User: Which surface of the head-to-tail stopper does this nanobody cover?
Target: MLTNVSGKTEPLFTRDGRPGTDSYGEPTDRLEWDTDRVPLRRARLERGPSIVRELEGMTLAEDEAVLIVLRRWEPNPASVRVETDRDVWTLTSTPIVRVSLASGTHSVAKLKRLKVTS
Starting binder: QVQLVESGGGLVQAGGSLRLSCTASGRISDDYIFAWFRQAPGKEREFLATVIWGSGSTYYMDSVKGRFTISRDKGKNTVYLQMDSLKPEDTAVYYCTAFDIVEEDLLYWGQGTQVTVSS

Predicted starting complex, target first:
Amino acid sequence: MLTNVSGKTEPLFTRDGRPGTDSYGEPTDRLEWDTDRVPLRRARLERGPSIVRELEGMTLAEDEAVLIVLRRWEPNPASVRVETDRDVWTLTSTPIVRVSLASGTHSVAKLKRLKVTS
Amino acid sequence: QVQLVESGGGLVQAGGSLRLSCTASGRISDDYIFAWFRQAPGKEREFLATVIWGSGSTYYMDSVKGRFTISRDKGKNTVYLQMDSLKPEDTAVYYCTAFDIVEEDLLYWGQGTQVTVSS
């Protein structure tokens, strides 16, 4: 298990998933995830445990995080993962898009850690 | 374990409406994500719409946005797909799926319900 004390600046990525299909075109019981991931730019991950002002003071557990994307970002939560160099996260909310006169449009989503990678 | 049963499919004229239901049996936690898919003969399965069981948040693919509405009723353990302004290209078998965040690689599938839209 890796611990990253500087995780606030780490690169972020997304990976898309699709329903799986066998060689006969029948659905499988699995999602199939893209082999390549895509950089998620202009975004930061706020890892728990913490209190997050962007979510009206919501408390985050250790396996929770808030993702803040500095644009309108509205992915299908069933078919996207958010990844770092050390862990994989899934959305537990659809992003809330907010508009501020001072900072413009941003999107906020709550995440749960799915697994740790090495 | 979750078992899913879809219903509400059938034959409808173009421009018509149908409401599909997906009733889940078993324990459903707030971490479940429900989705509707469809598959026409000779085509790949297509995501349509998603609802997060706990939050009720929804998502729609562009191909159905504005025509289809996904919703859930926790009291009935049921997810709905209201389909309006149906077109012949909406003809397919429609599937409800459920997925537990913890077991994200495993999808629970229903048996599917046929929707046929006549021109």
């Amino acid at each position: 298990m890796l611990t990253n004390v500087s995780g606030k600046t780490e690169p972020l990525f997304t990976r898309d998933g699709r329903p799986g299909t066998d060689s006969y075109g029948e659905p499988t019981d699995r999602l199939e995830w893209d082999t390549d991931r895509v950089p998620l730019r202009r975004a930061r991950l706020e890892r728990g445990p913490s209190i997050v002002r962007e979510l009206e003071g919501m408390t985050l557990a250790e396996d929770e995080a808030v993702l803040i994307v500095l644009r309108r970002w509205e992915p299908n939560p069933a078919s996207v993962r958010v990844e770092t160099d050390r862990d994989v996260w899934t959305l537990t909310s659809t992003p809330i898009v907010r508009v501020s006169l001072a900072s413009g449009t941003h999107s906020v989503a709550k995440l749960k850690r799915l697994k740790v990678t090495s | 374990q979750v078992q899913l049963v879809e219903s509400g499919g059938g034959l409808v004229q173009a421009g018509g409406s149908l409401r599909l239901s997906c009733t889940a049996s078993g324990r459903i936690s707030d971490d479940y994500i429900f989705a509707w898919f469809r598959q026409a003969p000779g085509k790949e399965r297509e995501f349509l719409a998603t609802v997060i069981w706990g939050s009720g948040s929804t998502y729609y693919m562009d191909s159905v946005k504005g025509r289809f509405t996904i919703s859930r009723d926790k009291g009935k353990n049921t997810v709905y797909l209201q389909m309006d302004s149906l077109k012949p290209e909406d003809t397919a078998v429609y599937y409800c799926t459920a997925f537990d965040i913890v077991e994200e690689d495993l999808l629970y599938w229903g048996q599917g319900t046929q929707v046929t839209v006549s021109s």

Expert: It covers a patch of strands and loops. The binder's CDR2 lies against target Pro75 to Pro77 and Thr92 to Thr94, its CDR3 runs along Asp29 to Trp33, and its framework meets Pro19 and Pro27. Numbering is sequential along each chain, not by an antibody scheme. All structures and binding outcomes here are computed, not measured.

User: Taking that binder as the baseline, would the I52S mutant bind better or worse?

Expert: Worse, by prediction. Binder Ile52 packs against target Pro77, Thr92 and Ser93. Small, polar serine probably cannot fill that space, and the mutant has no reliable pose.

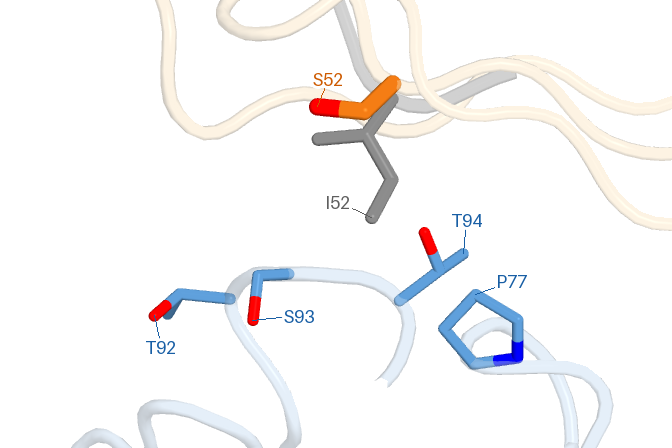
I52S overlaid on the baseline pose near Pro77 and Thr92, with the old side chain gray, the new one orange and target residues blue. In every panel, a dashed line is a polar contact in that particular model; the text follows the consensus of the predictions, so the two can differ.

User: Does S57H/E104Q/D105W strengthen or weaken the complex?

Expert: It is predicted to weaken it. Binder Ser57 touches target Thr94, Glu104 has no steady partner, and Asp105 hydrogen-bonds to target Trp33 and pairs with Arg81. Losing that charge is a plausible cause, but the new contacts are uncertain.

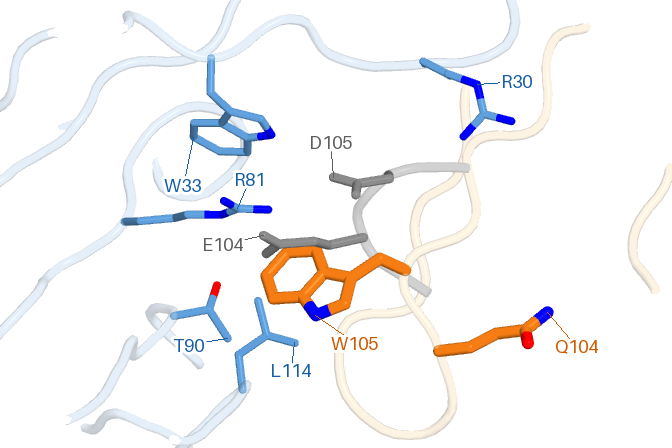
D105W and E104Q overlaid on the baseline pose near Trp33 and Arg81.

User: With I52V/L106P, should we expect improvement?

Expert: No, expect a decline. Valine offers less to target Pro77, while proline may distort CDR3 where Leu106 grazes target Asp29 and Arg30. Either could explain why the model finds no dependable placement.

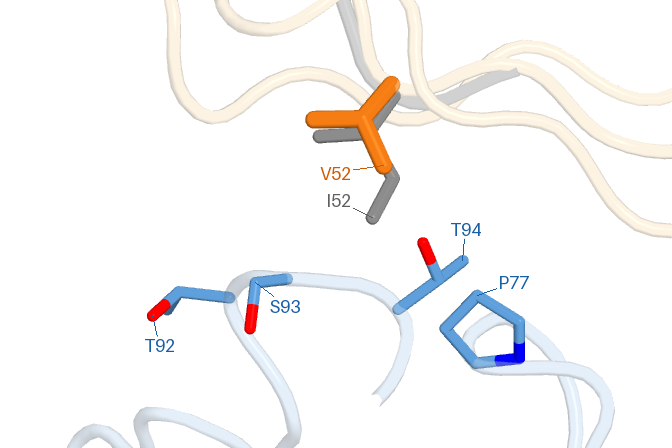
I52V overlaid on the baseline pose near Pro77, Thr92 and Ser93.

User: Would I33L/T58I raise or lower binding?

Expert: Lower it, the model suggests. Binder Ile33 in CDR1 rests on target Ala78, and Thr58 brushes target Thr94. The mutant's pose is unresolved, and these modest contacts don't explain the decline.

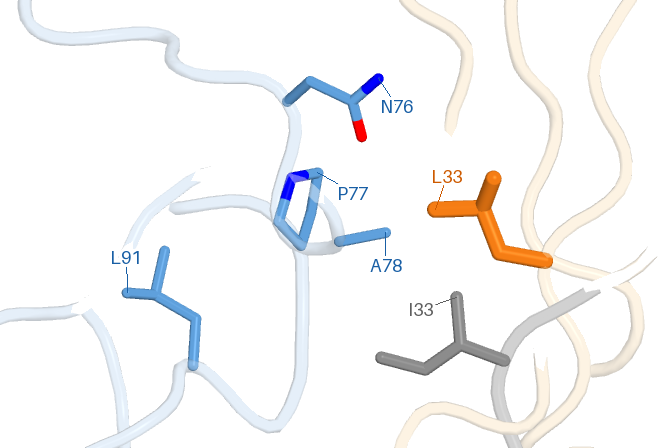
I33L near Pro77 and Ala78.

User: Does T50V make this a weaker binder?

Expert: Yes, weaker in the prediction. Valine resembles threonine in shape but lacks the hydroxyl that can hydrogen-bond to target Asn76. That polarity may matter here, though no clear pose confirms it.

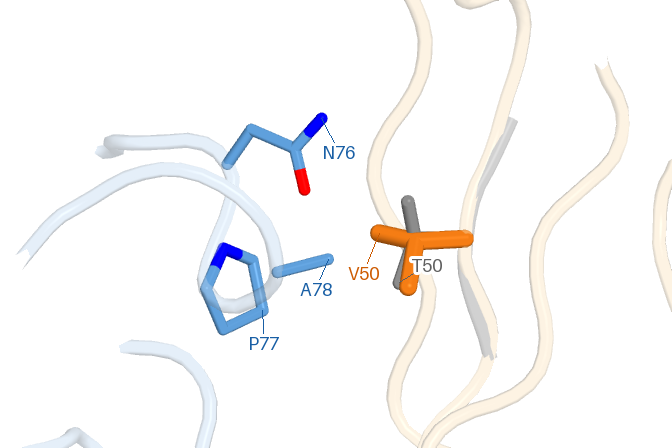
T50V overlaid on the baseline pose near Asn76 and Ala78.

User: Would I52A/Y59F/D105Q bind better or worse?

Expert: Worse, as modeled. It trims binder residue 52, removes the hydroxyl of Tyr59 beside target Pro75 to Pro77, and takes away the charge facing target Arg81. The complex becomes uncertain, and no one substitution can be blamed.

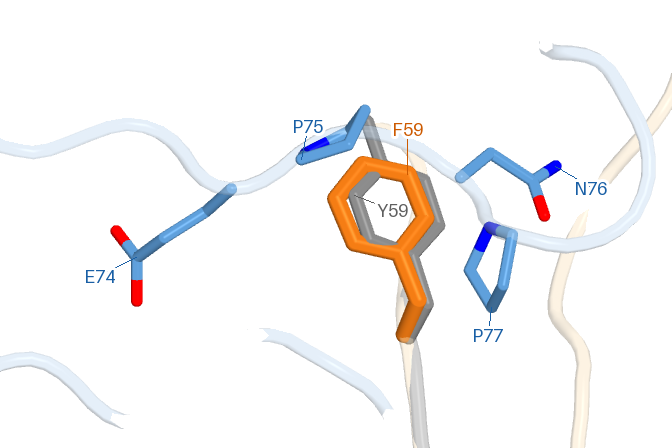
Y59F overlaid on the baseline pose near Pro75, Asn76 and Pro77.

User: Does D105Q/L106A/L107A strengthen or weaken the complex?

Expert: The prediction is a weaker complex, with no settled arrangement. Binder Leu107 packs on target Arg30 and Leu31 while its backbone bonds to Asp29. Alanine could keep that bond but little of the packing, and neutralizing Asp105 may add to the loss.

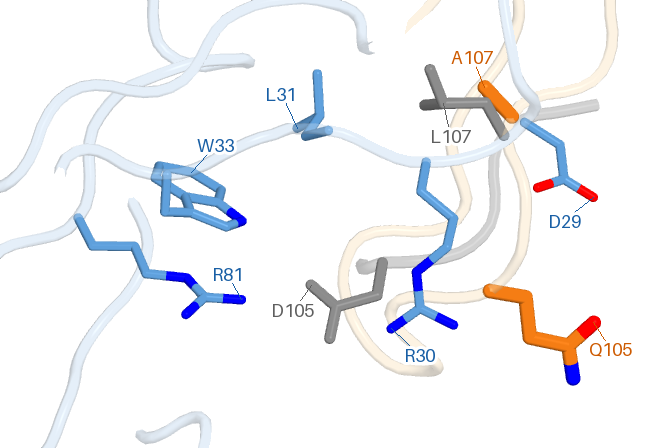
L107A and D105Q near Asp29, Leu31 and Arg81.

User: Should we expect Y59I/I101Q to help?

Expert: No, a decline is expected. The binder gives up an aromatic ring against target Pro75 to Pro77, and its nonpolar residue against target Thr90 turns polar. Both could cost packing, but the new contacts cannot be read reliably.

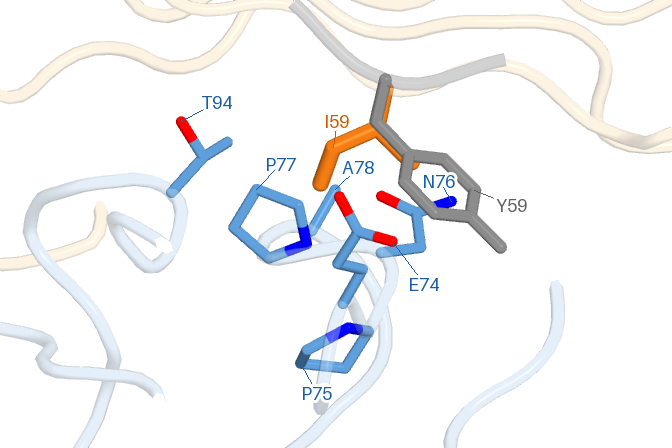
Y59I overlaid on the baseline pose near Pro75 and Pro77.

User: Would Y59D raise or lower binding?

Expert: Lower it, according to the model, which cannot place this mutant confidently. This substitution isolates binder Tyr59. Prolines pack well against aromatic rings, so a short, charged aspartate probably suits target Pro75 and Pro77 poorly.

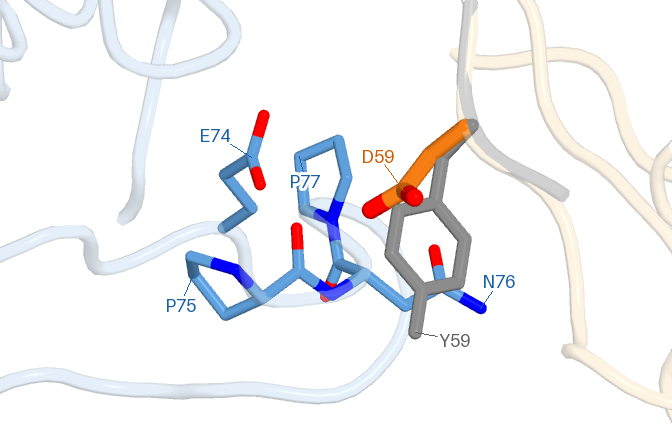
Y59D overlaid on the baseline pose near Glu74, Pro75 and Pro77.

User: Is I52D/L106I a weaker binder?

Expert: Yes, it is predicted to be weaker, and its pose is doubtful. Burying a charge against target Pro77 seems costlier than reshaping the lightly engaged binder Leu106, though the two aren't separated.

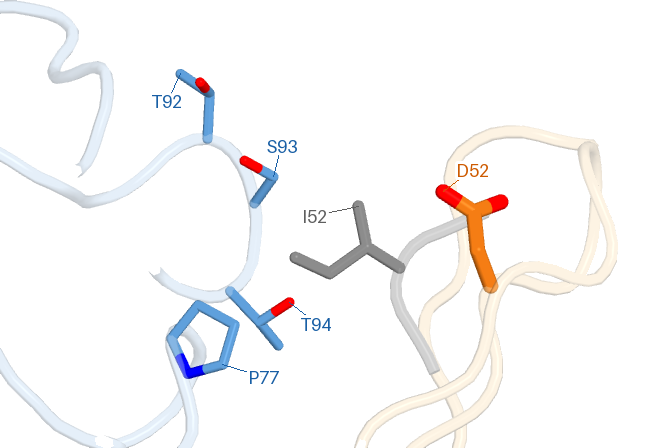
I52D near Pro77, Thr92 and Ser93.

User: Would I52F/D100N/E103K bind better or worse?

Expert: Better, by prediction, and it becomes the baseline. Binder Phe52 keeps the isoleucine's partners and also reaches target Leu91. Binder residues 100 and 103 have no steady contacts before or after, so the larger ring is a likely contributor, although the charge changes may count too.

Elsewhere, binder Phe47 trades target Pro19 for Asn76, Phe99 gains Ala78, and Ile101 gains Thr92. Binder Thr50 loses its hydrogen bond to Asn76, so that bond appears dispensable.

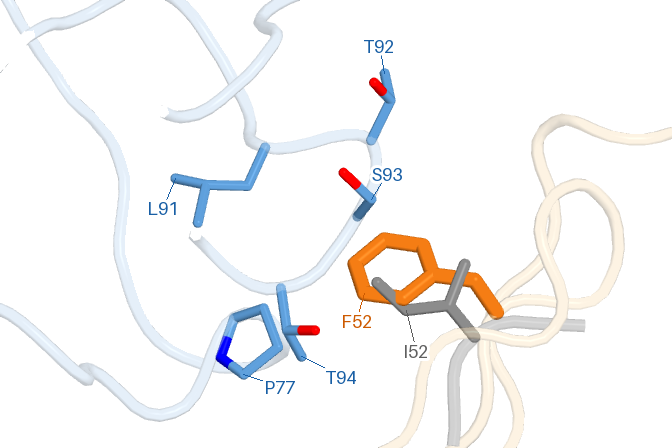
I52F near Pro77, Leu91, Thr92 and Ser93.

User: Does F99I strengthen or weaken that complex?

Expert: It strengthens it in the model and is carried forward. Binder Phe99 packs on target Leu31 and Ala78, which isoleucine only skims. Binder Asp105 picks up a hydrogen bond to Trp33, while Asp31 loses its salt bridge to target Lys112. These contacts don't clearly explain the gain.

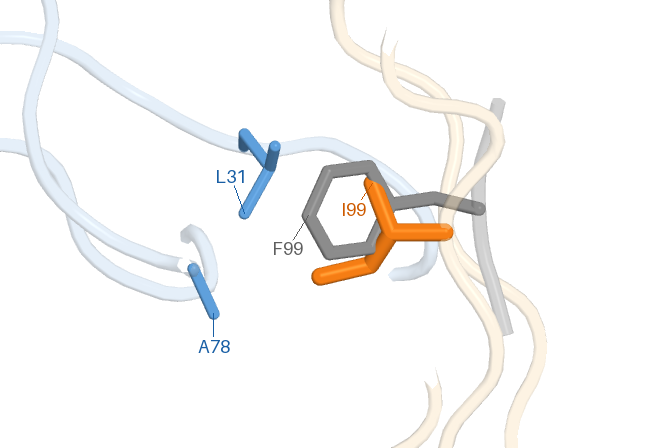
F99I near Leu31 and Ala78.

User: Should we expect improvement from F52L/E104Y?

Expert: No, expect a steep decline, with no trustworthy pose. The binder loses the ring that reaches target Leu91, and also Glu104, which in this baseline forms a salt bridge with target Lys115. Either loss could be responsible.

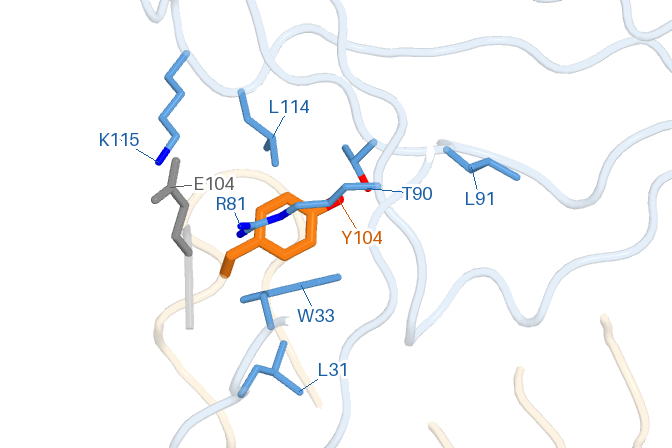
E104Y overlaid on the baseline pose near Leu114 and Lys115.

User: Would Y59D/I101V/L107V raise or lower binding?

Expert: Lower it sharply, the prediction says, leaving the placement unclear. Y59D is already unfavorable alone in the starting binder. The valines also shorten side chains that pack on target Thr92 and on Pro19 and Asp29 to Leu31, possibly compounding the loss.

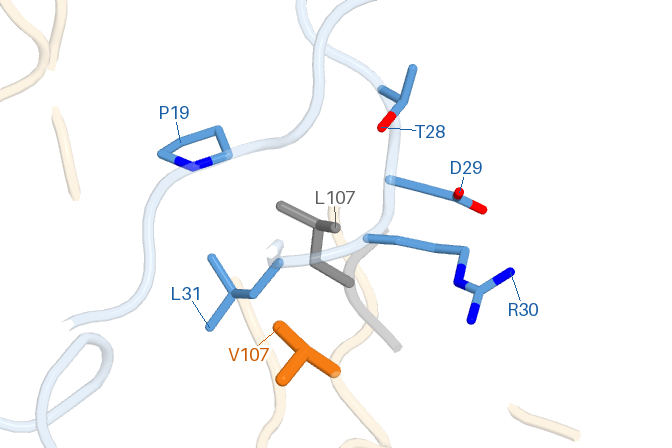
L107V near Pro19, Asp29 and Leu31.

User: Does I99R/L107I make it a weaker binder?

Expert: Not weaker; it is predicted to be far stronger and becomes the baseline. Binder Arg99 packs on target Leu31 and hydrogen-bonds to the backbone of Ala78, a pairing suited to its long stem and polar tip. Ile107 keeps the leucine's contacts. Binder Asp31 regains Lys112, Thr50 packs on Ala78, and Ile101 on Thr90. The new contacts point toward arginine, but neither substitution is tested alone.

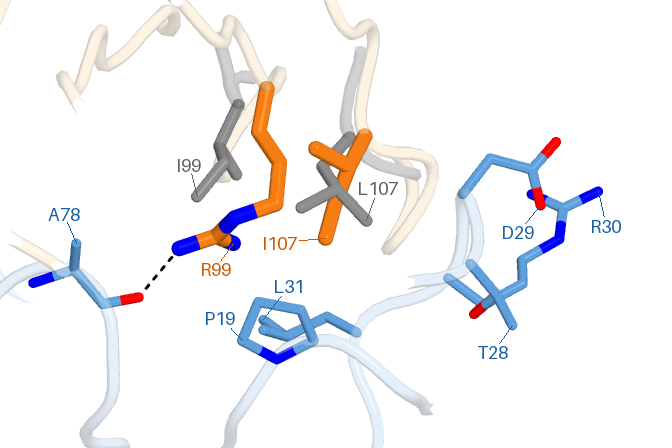
L107I and I99R near Pro19, Leu31 and Ala78.

User: Would F52T/S55T/I107A bind better or worse?

Expert: Far worse, as computed, with no convincing pose. It shrinks binder Phe52 and Ile107, both extensively packed, and adds a methyl where Ser55 bonds to the backbone of target Thr92. Lost packing seems the likeliest cause.

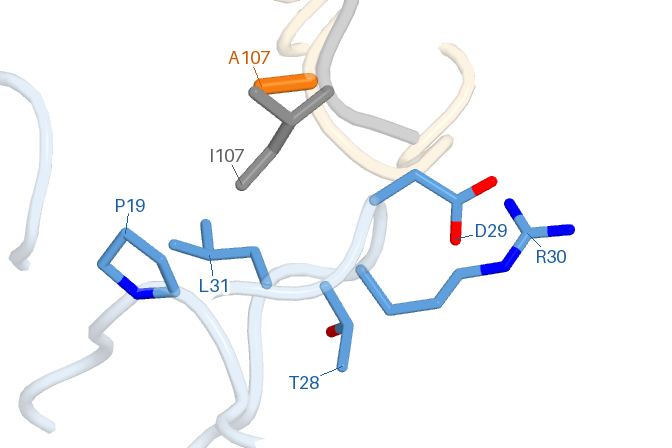
I107A overlaid on the baseline pose near Pro19, Arg30 and Leu31.

User: Does L106F strengthen or weaken the complex?

Expert: Neither, in the prediction, so the baseline stays. Both side chains lie against target Asp29 and Arg30, and the ring finds no new partner.

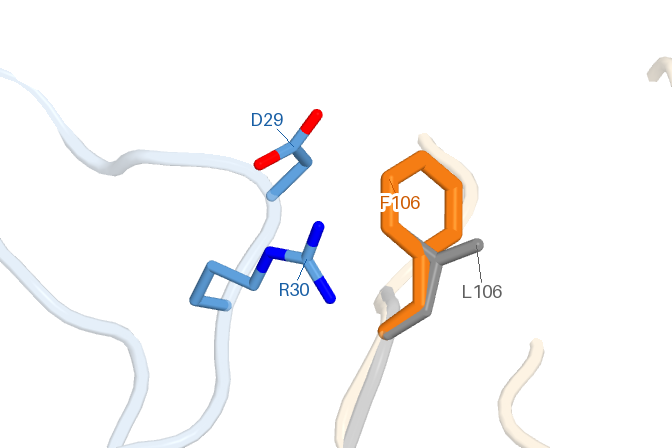
L106F near Asp29 and Arg30.

User: Which design is best overall, and what does this target want?

Expert: The best carries I52F/F99R/D100N/E103K/L107I. It is predicted to bind far better than the starting binder, with a confidently modeled interface.
Final binder: QVQLVESGGGLVQAGGSLRLSCTASGRISDDYIFAWFRQAPGKEREFLATVFWGSGSTYYMDSVKGRFTISRDKGKNTVYLQMDSLKPEDTAVYYCTARNIVKEDLIYWGQGTQVTVSS

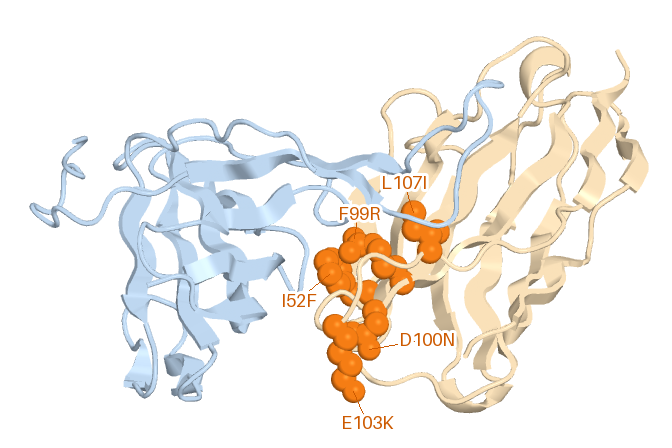
The whole final complex, with the target pale blue, the binder pale orange and the changed side chains as orange spheres.

The predictions favor aromatic rings at binder positions 52 and 59, around target Pro77. In CDR3 they favor arginine at 99, reaching the Ala78 backbone, and leucine-sized nonpolar residues at 101 and 107, against Thr90 and Thr92 and against Pro19 and Leu31. They support keeping Asp105 opposite Trp33 and Arg81, along with Thr50. Binder Asp31 pairs with Lys112, and framework Phe37, Arg45 and Trp109 cover Pro19 and Pro27, though none of these is varied. Position 106 accepts leucine or phenylalanine.

They disfavor small or polar residues at 52, aspartate at 59, valine at 50, shortening 107 and removing the charge at 105. The evidence at 101, 105 and 107, and for phenylalanine at 52 and arginine at 99, comes only from combined substitutions, so those preferences are less certain.